# Tuning a minibinder against a Runella IPExxxVDY family protein

The target is an IPExxxVDY family protein from Runella, or possibly one domain of it.

Target sequence: MEKLTILKNRYGDFCDSIIECLSYKLHYNNRIIEMTTLTRNIEFTDKNVYEIVKFRFTKIKEFKFYEEKGSVNYVVVLGGNFLKIENTYIFDFIPWGENLTTLGDIRKSDFYIICEEFDFEFKQYFDV

Starting binder: DREFIRYVVSRLKEVVGESKSKEEALRRLAALKKEVERIIEEEYKSEEARAMAENLFKKAERYVRYKFEPGFTGDFNKAIDNLADTLERKFLK

Folding the sequences together gives this model.
Amino acid sequence: MEKLTILKNRYGDFCDSIIECLSYKLHYNNRIIEMTTLTRNIEFTDKNVYEIVKFRFTKIKEFKFYEEKGSVNYVVVLGGNFLKIENTYIFDFIPWGENLTTLGDIRKSDFYIICEEFDFEFKQYFDV
Amino acid sequence: DREFIRYVVSRLKEVVGESKSKEEALRRLAALKKEVERIIEEEYKSEEARAMAENLFKKAERYVRYKFEPGFTGDFNKAIDNLADTLERKFLK
Repeated sequence: MEKLTILKNRYGDFCDSIIECLSYKLHYNNRIIEMTTLTRNIEFTDKNVYEIVKFRFTKIKEFKFYEEKGSVNYVVVLGGNFLKIENTYIFDFIPWGENLTTLGDIRKSDFYIICEEFDFEFKQYFDV
Repeated sequence: DREFIRYVVSRLKEVVGESKSKEEALRRLAALKKEVERIIEEEYKSEEARAMAENLFKKAERYVRYKFEPGFTGDFNKAIDNLADTLERKFLK
């Protein structure tokens, strides 16, 4: 099963996810974005099960994370728009509408990553 | 702080549920936000409570922009309860 499909099956559109870490690294001229989220596993419908999801985005084509004065964008409050178009992945965490598929519309977002490769891993989140 | 967050959630449900237009909802949300900010300052609410309130208002504001579009079928009360649960787990350990 394709990796983006596996991600969506487990976490949906990442609605209400909290971005706990967002790291932009330059390693030997390669841009790497790492992101850690606290996210609900939507496969559990009888209770809220939370996981820590760690992303690694590589072969970055575009990256935007913008917060206006007095604005916070570290929570995915309405869910993201995650697409694969040919060999490119698009992760739009603040989409300007439903089911947007054009780059012009996606670039209106304040927070998106466009890349050719990504990976993710997860672990259980335990309440303290 | 849990009671404060539940108060904020209750007021957001009221404003979003009662408003008849996007413009009315956004105006009422702005007024409520100022009231909540005053409460946070006057009652010395924690930085965590402030962060939680800010995100709750962000969700409500964005939700309202979609609520009045044709074909919208969302349930704000459930959506805001879900965000509050997530925020409480993160910020109110």

All the structures and outcomes here are computed predictions, and none comes from an experiment.

1. How would giving the binder valine in place of both Asn55 and Leu83, and phenylalanine in place of Lys90, change its engagement with the target? Predicted engagement stays about the same, so the starting design remains the template on which substitutions are made. In helix 3, Val55 gives up a hydrogen bond to target Tyr74 and nestles against Val72 and Val75. In helix 4, Val83 still touches target Asp16, while Phe90 keeps the lysine's contacts with Ile18, Glu20 and Leu38 but loses its salt bridge. Greasy contacts may roughly offset the lost polar ones.

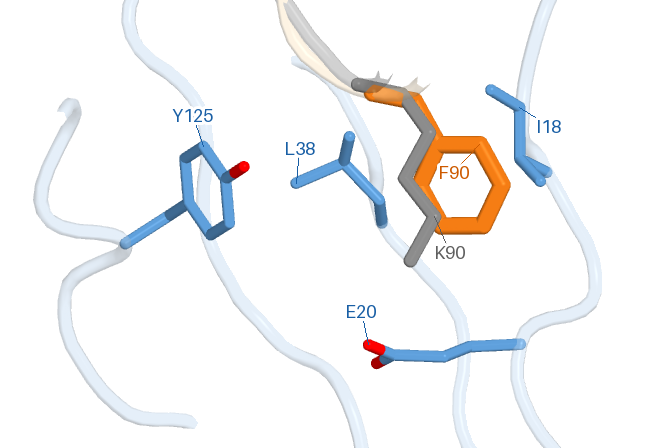
Phenylalanine in place of Lys90 near target Ile18, Glu20, Leu38 and Tyr125, with the old side chain gray, the new one orange and the target's residues blue. The close-ups each come from a single predicted structure, whose polar contacts are dashed; the text goes by what most predictions agree on, which may be fewer bonds.

2. Is the candidate with tyrosine in place of Leu83 and leucine in place of Lys90 a stronger binder? No, it is predicted to be far weaker, with no reliable bound structure. Losing the salt bridge to target Glu20 was tolerable in the first candidate, so a bulky ring crowding target Asp16 is a likelier culprit.

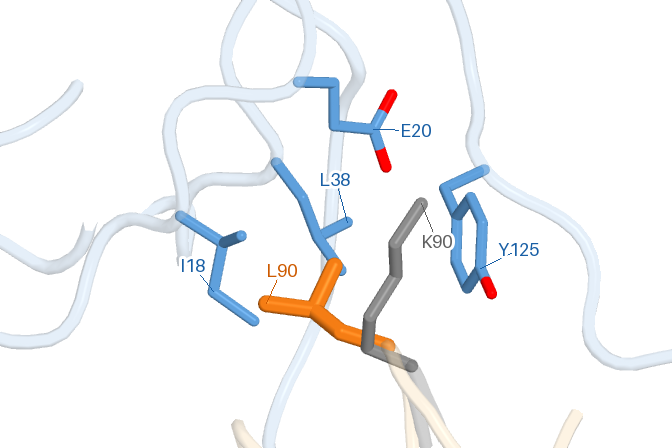
Leucine in place of Lys90, overlaid on the template's pose near target Ile18, Glu20 and Leu38.

3. Does phenylalanine in place of Lys59, with arginine in place of Lys93, impair binding? Yes, modelled binding suffers badly, and the binder's placement becomes uncertain. Its loop residue Lys93 only grazes the target. Lys59, in helix 3, forms a salt bridge with target Asp16 and a hydrogen bond to the backbone of Val77, and phenylalanine can supply neither.

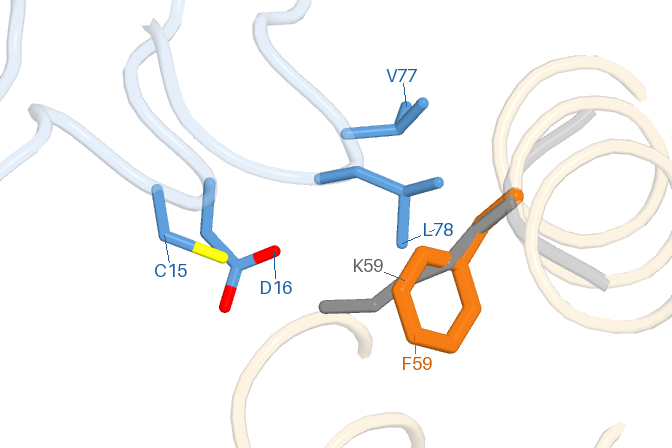
Phenylalanine in place of Lys59, overlaid on the template's pose near target Asp16, Val77 and Leu78.

4. What would alanine in place of Lys59 and arginine in place of Tyr66 do to engagement? They weaken predicted engagement sharply, leaving no trustworthy complex. Alanine removes the charge that pairs with target Asp16, and arginine puts a charge where a helix 3 ring rested on hydrophobic target Leu78. Either could be costly.

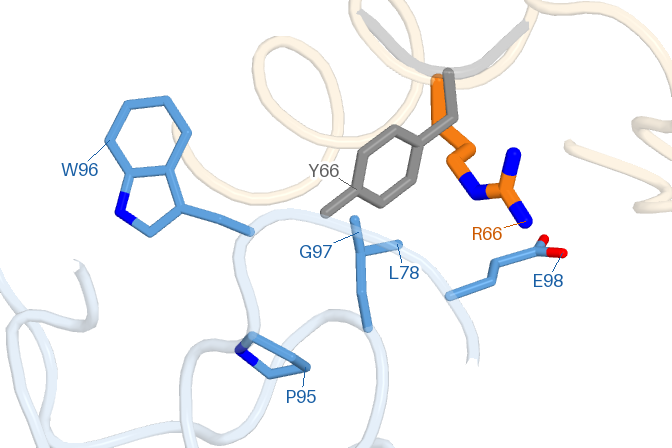
Arginine in place of Tyr66, overlaid on the template's pose near target Leu78, Trp96 and Glu98.

5. Does phenylalanine in place of both Tyr63 and Thr86 make a stronger binder? No, the prediction is far weaker and settles on no clear arrangement. Tyr63, in helix 3, only brushes target Leu78. Thr86, in helix 4, sits against target Ile18 and Tyr50 and hydrogen-bonds to Arg40 and Tyr50, a niche that probably suits a small hydroxyl better than a ring.

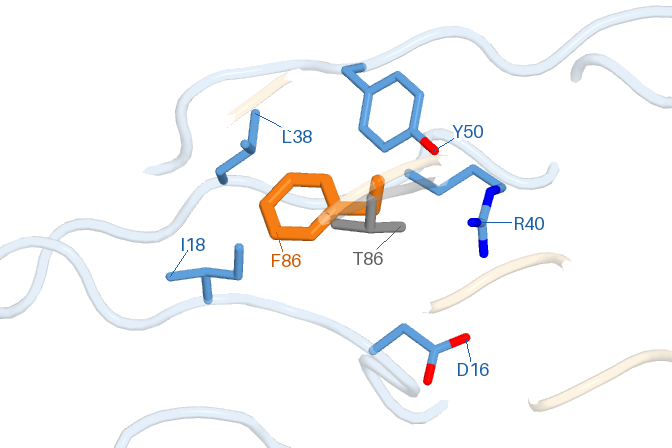
Phenylalanine in place of Thr86, overlaid on the template's pose near target Ile18, Arg40 and Tyr50.

6. Is binding impaired by methionine in place of Asn55 and glutamate in place of Thr86? Yes, expected binding drops steeply, with no dependable docking. Methionine cannot keep the hydrogen bond to target Tyr74, but neither could the tolerated valine. Suspicion leans toward glutamate, which is long and charged for the space beside target Ile18 and Tyr50.

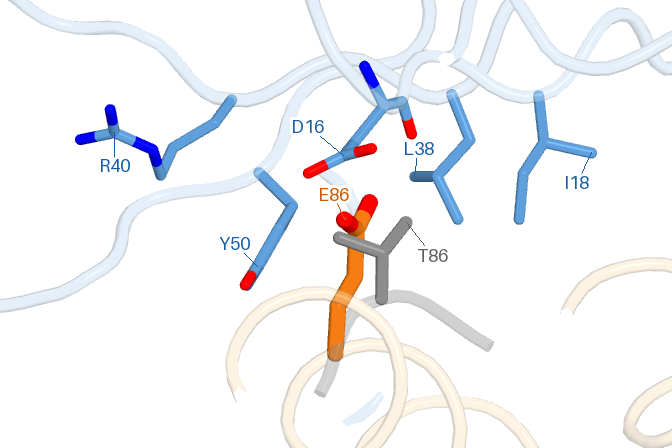
Glutamate in place of Thr86 near target Ile18, Arg40 and Tyr50.

7. How would leucine in place of Lys59 and tyrosine in place of Arg62 affect engagement? Computed engagement is much weaker, and the binder finds no definite seat. The original helix 3 residues lie against target Val77 and Leu78, which might seem to invite hydrophobic replacements. But leucine forfeits the lysine's polar bonds, perhaps too high a price.

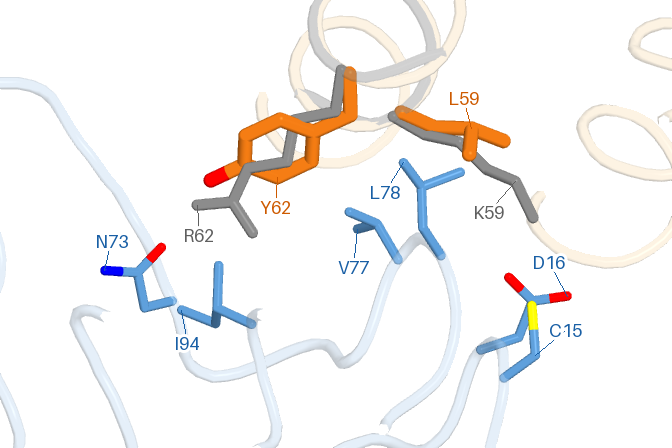
Leucine in place of Lys59 and tyrosine in place of Arg62, overlaid on the template's pose near target Asp16, Val77, Leu78 and Ile94.

8. Is the candidate with methionine in place of Tyr63 and glutamine in place of Thr86 stronger? No, it is modelled as a far weaker binder of uncertain orientation. Glutamine is neutral and can hydrogen-bond, so the trouble beside target Tyr50 may be size, though the loss of the binder's Tyr63 could also contribute.

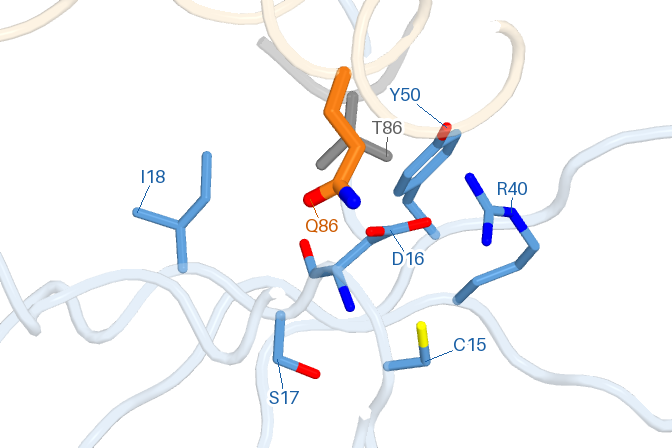
Glutamine in place of Thr86, overlaid on the template's pose near target Ile18, Arg40 and Tyr50.

9. Does arginine in place of Lys59, with asparagine in place of Asp85, impair binding? Yes, predicted binding falls heavily, and no convincing complex emerges. Both substitutions look mild. Arginine's broad tip, however, may not fit between target Asp16 and Val77, and asparagine may disturb the hydrogen bonds from helix 4 to target Asn48 and Tyr50.

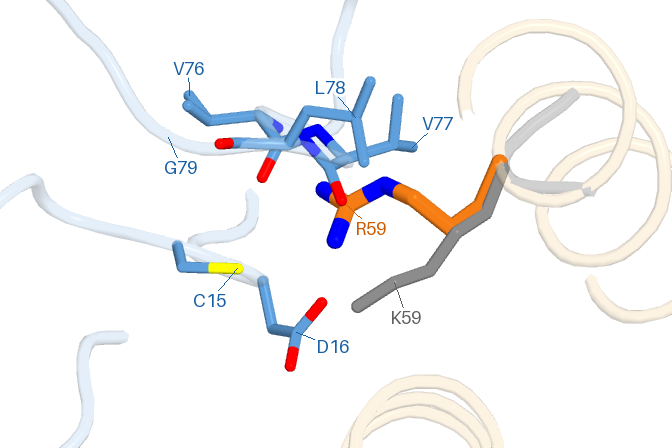
Arginine in place of Lys59, overlaid on the template's pose near target Asp16, Val77 and Leu78.

10. How would glycine in place of Ala51, serine in place of Glu54 and tryptophan in place of Leu83 change engagement? They greatly weaken it in the prediction, which yields no reliable fit. The first two positions, in helix 3, hardly reach target Tyr74 and Val72, though glycine could loosen the helix. Tryptophan, like tyrosine earlier, may be too large beside target Asp16.

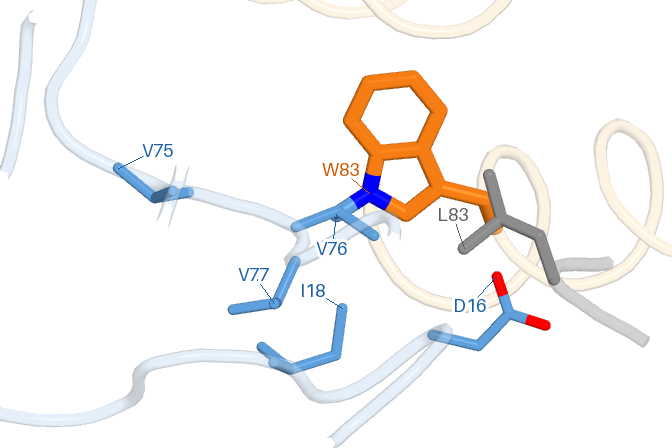
Tryptophan in place of Leu83 near target Asp16, Ile18 and Val77.

11. Do lysine in place of Glu54 and arginine in place of Lys59 give a stronger binder? No, expected binding is far weaker, with the docking unresolved. Since Glu54 only skims target Val72, the result adds to the suspicion that positive charge alone is not enough at binder position 59.

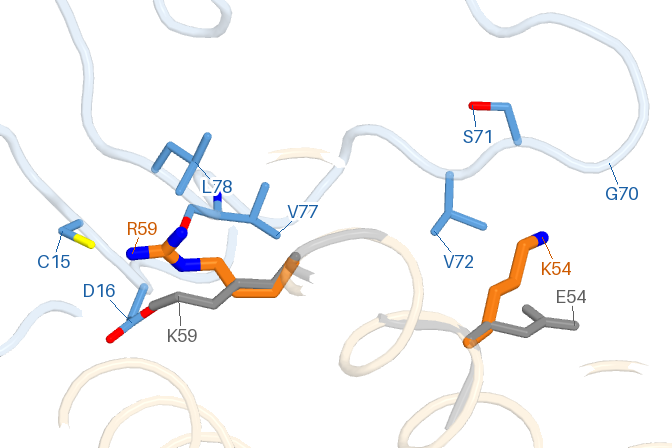
Lysine in place of Glu54 and arginine in place of Lys59, overlaid on the template's pose near target Asp16, Val72 and Val77.

12. Does tyrosine in place of Asn55, with leucine in place of Lys58, impair binding? Yes, computed binding is severely impaired, and the binder cannot be placed with confidence. Leucine cannot reproduce the hydrogen bonds from Lys58, in helix 3, to target Ser71 and Asn73. Tyrosine may also crowd Tyr74 and Val75 in the same target loop.

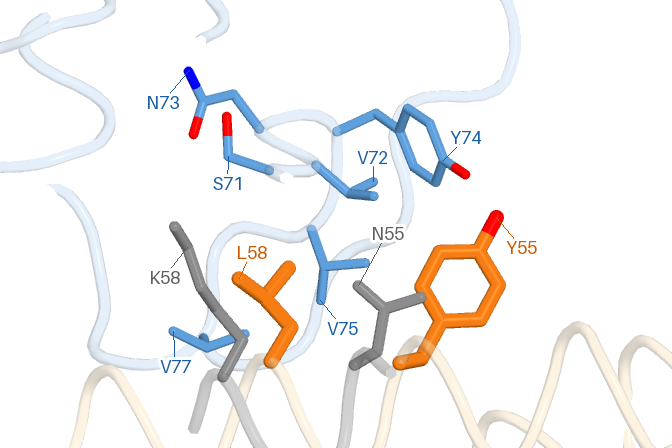
Tyrosine in place of Asn55 and leucine in place of Lys58 near target Ser71, Asn73, Tyr74 and Val75.

13. What happens to engagement with arginine in place of Lys59 and glutamate in place of Tyr66? Modelled engagement weakens drastically, without a credible bound structure. Arginine is already suspect, while glutamate replaces the ring against target Leu78 with an acid, close to the likewise acidic target Glu98. Their effects cannot be separated.

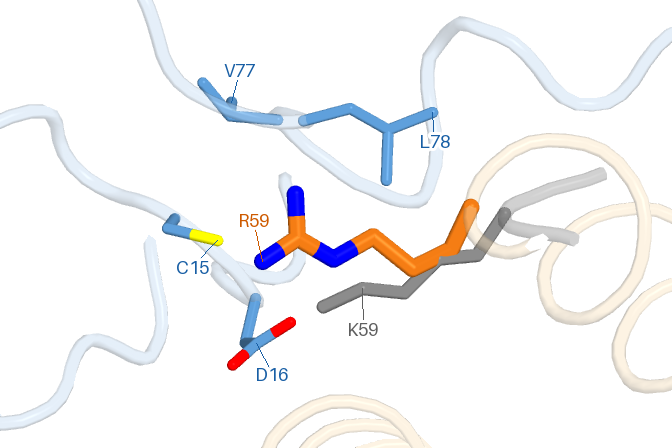
Arginine in place of Lys59 near target Cys15, Asp16, Val77 and Leu78.

14. Is the candidate with valine in place of Asn55 and tyrosine in place of Lys59 stronger? No, it is predicted to bind far more weakly, in no well-defined position. The same valine was tolerated in the first candidate, which points toward the tyrosine and the lost salt bridge to target Asp16.

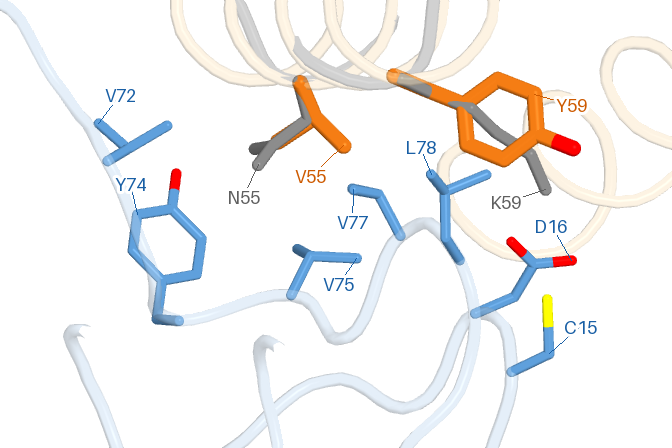
Valine in place of Asn55 and tyrosine in place of Lys59, overlaid on the template's pose near target Asp16, Val75 and Val77.

15. Does leucine in place of Glu54, with phenylalanine in place of Tyr66, impair binding? No, predicted binding improves, and this candidate becomes the template. Leu54 still only skims target Val72. Phe66 keeps its contact with target Leu78 and adds Trp96 and Gly97, while the binder's Arg65 and Lys59 pick up Trp96 and Leu78 respectively. Shedding the hydroxyl may let the ring settle against this nonpolar patch, although neither substitution is tested alone.

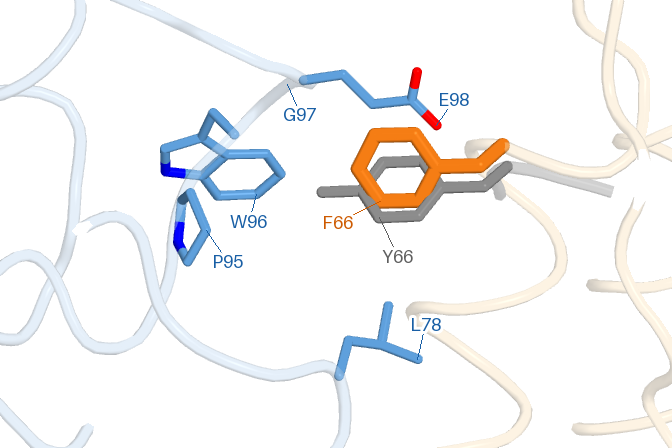
Phenylalanine in place of Tyr66 near target Leu78, Pro95, Trp96 and Gly97.

16. How would aspartate in place of Asn82 and phenylalanine in place of Lys90 change engagement? They strengthen computed engagement, and both join the template. In helix 4, Asn82 had little contact with the target, whereas Asp82 forms a salt bridge with its Lys47. Phe90 leaves target Glu20 for a hydrophobic cluster of Ile18, Leu38, Tyr50 and Tyr125. The binder's Arg89 gains a hydrogen bond to the backbone of target Asn48, though its Asn55, Asp85 and Thr86 lose some contacts. Phe90 brought no net gain in the first candidate, so the salt bridge or the changed surroundings may matter.

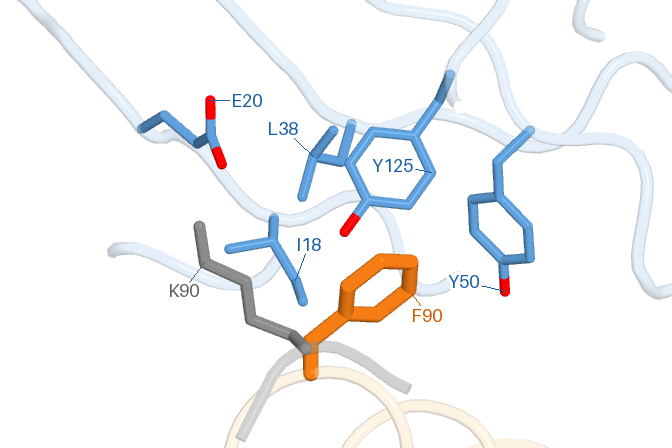
Phenylalanine in place of Lys90 near target Ile18, Leu38, Tyr50 and Tyr125.

17. Do methionine in place of Lys59 and phenylalanine in place of Arg89 make a stronger binder? No, the modelled binding is far weaker. Met59 still lies against target Val77 and Leu78 but loses both polar bonds. Phe89 barely reaches target Tyr125, giving up the salt bridge to Asp127 and the hydrogen bond to Asn48. The binder's Thr86 also lets go of target Tyr50. Nonpolar contact seems a poor substitute for these anchors.

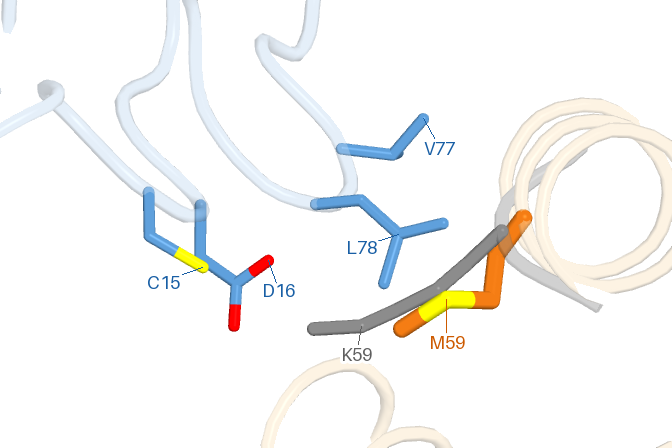
Methionine in place of Lys59 near target Cys15, Asp16, Val77 and Leu78.

18. Do leucine in place of Asn55, histidine in place of Lys67 and glutamate in place of Lys78 impair binding? No, expected binding improves, and all three are kept. Leu55 touches target Val72 as well as Val75. In helix 3, Lys67 had no steady partner, but His67 rests on target Leu78 and hydrogen-bonds to Glu98. In helix 4, Glu78 turns a likely repulsion from target Lys47 into a salt bridge. The binder's Lys58 also trades its hydrogen bond to target Ser71 for one to the Val72 backbone. Any of these could contribute.

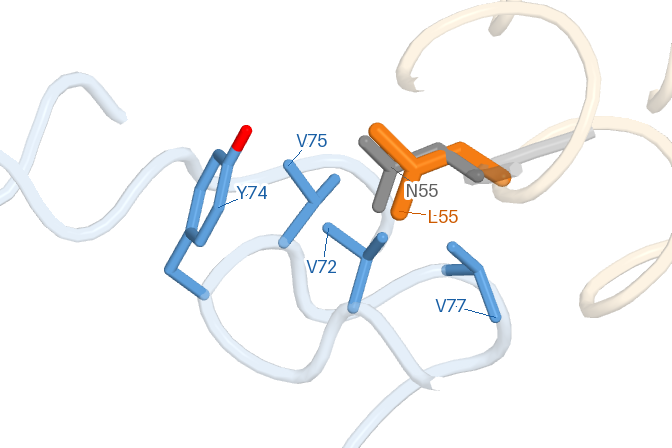
Leucine in place of Asn55 near target Val72, Tyr74, Val75 and Val77.

That last candidate is the best overall, with a confidently modelled interface and far better predicted binding than the starting design. It carries Leu54, Leu55, Phe66, His67, Glu78, Asp82 and Phe90.

Final binder: DREFIRYVVSRLKEVVGESKSKEEALRRLAALKKEVERIIEEEYKSEEARAMALLLFKKAERYVRFHFEPGFTGDFNEAIDDLADTLERFFLK

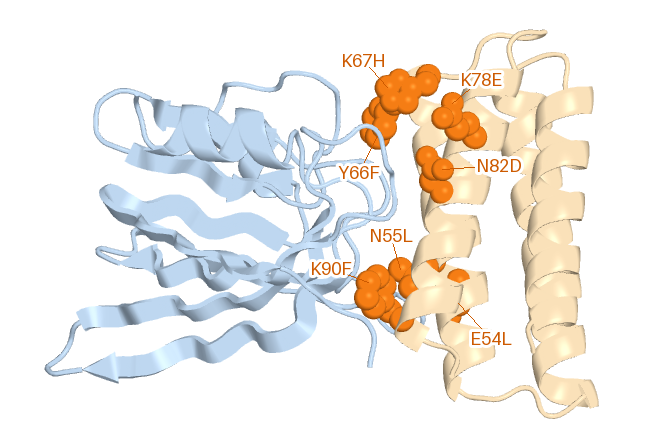
The whole final complex, with the target pale blue, the binder pale orange and the side chains that differ from the start as orange spheres.

What does this target want? Substitutions always came in groups, so each preference is an inference. On the binder's helix 3, the predictions favor keeping Lys59 for target Asp16 and the Val77 backbone, and Lys58 for the loop around Asn73. They favor leucines at 54 and 55 against target Val72 and Val75, phenylalanine at 66 against Trp96 and Gly97, and histidine at 67 for Glu98.

On helix 4, they favor acids at 78 and 82 facing target Lys47, a modest aliphatic side chain at 83, and the small hydroxyl of Thr86 beside target Tyr50. Arg89 pairs with target Asp127, and Phe90 suits the cluster around Ile18 and Leu38. The predictions weigh against replacing Lys59, even with arginine, and against large rings at 83, bigger side chains at 86 and charge at 66.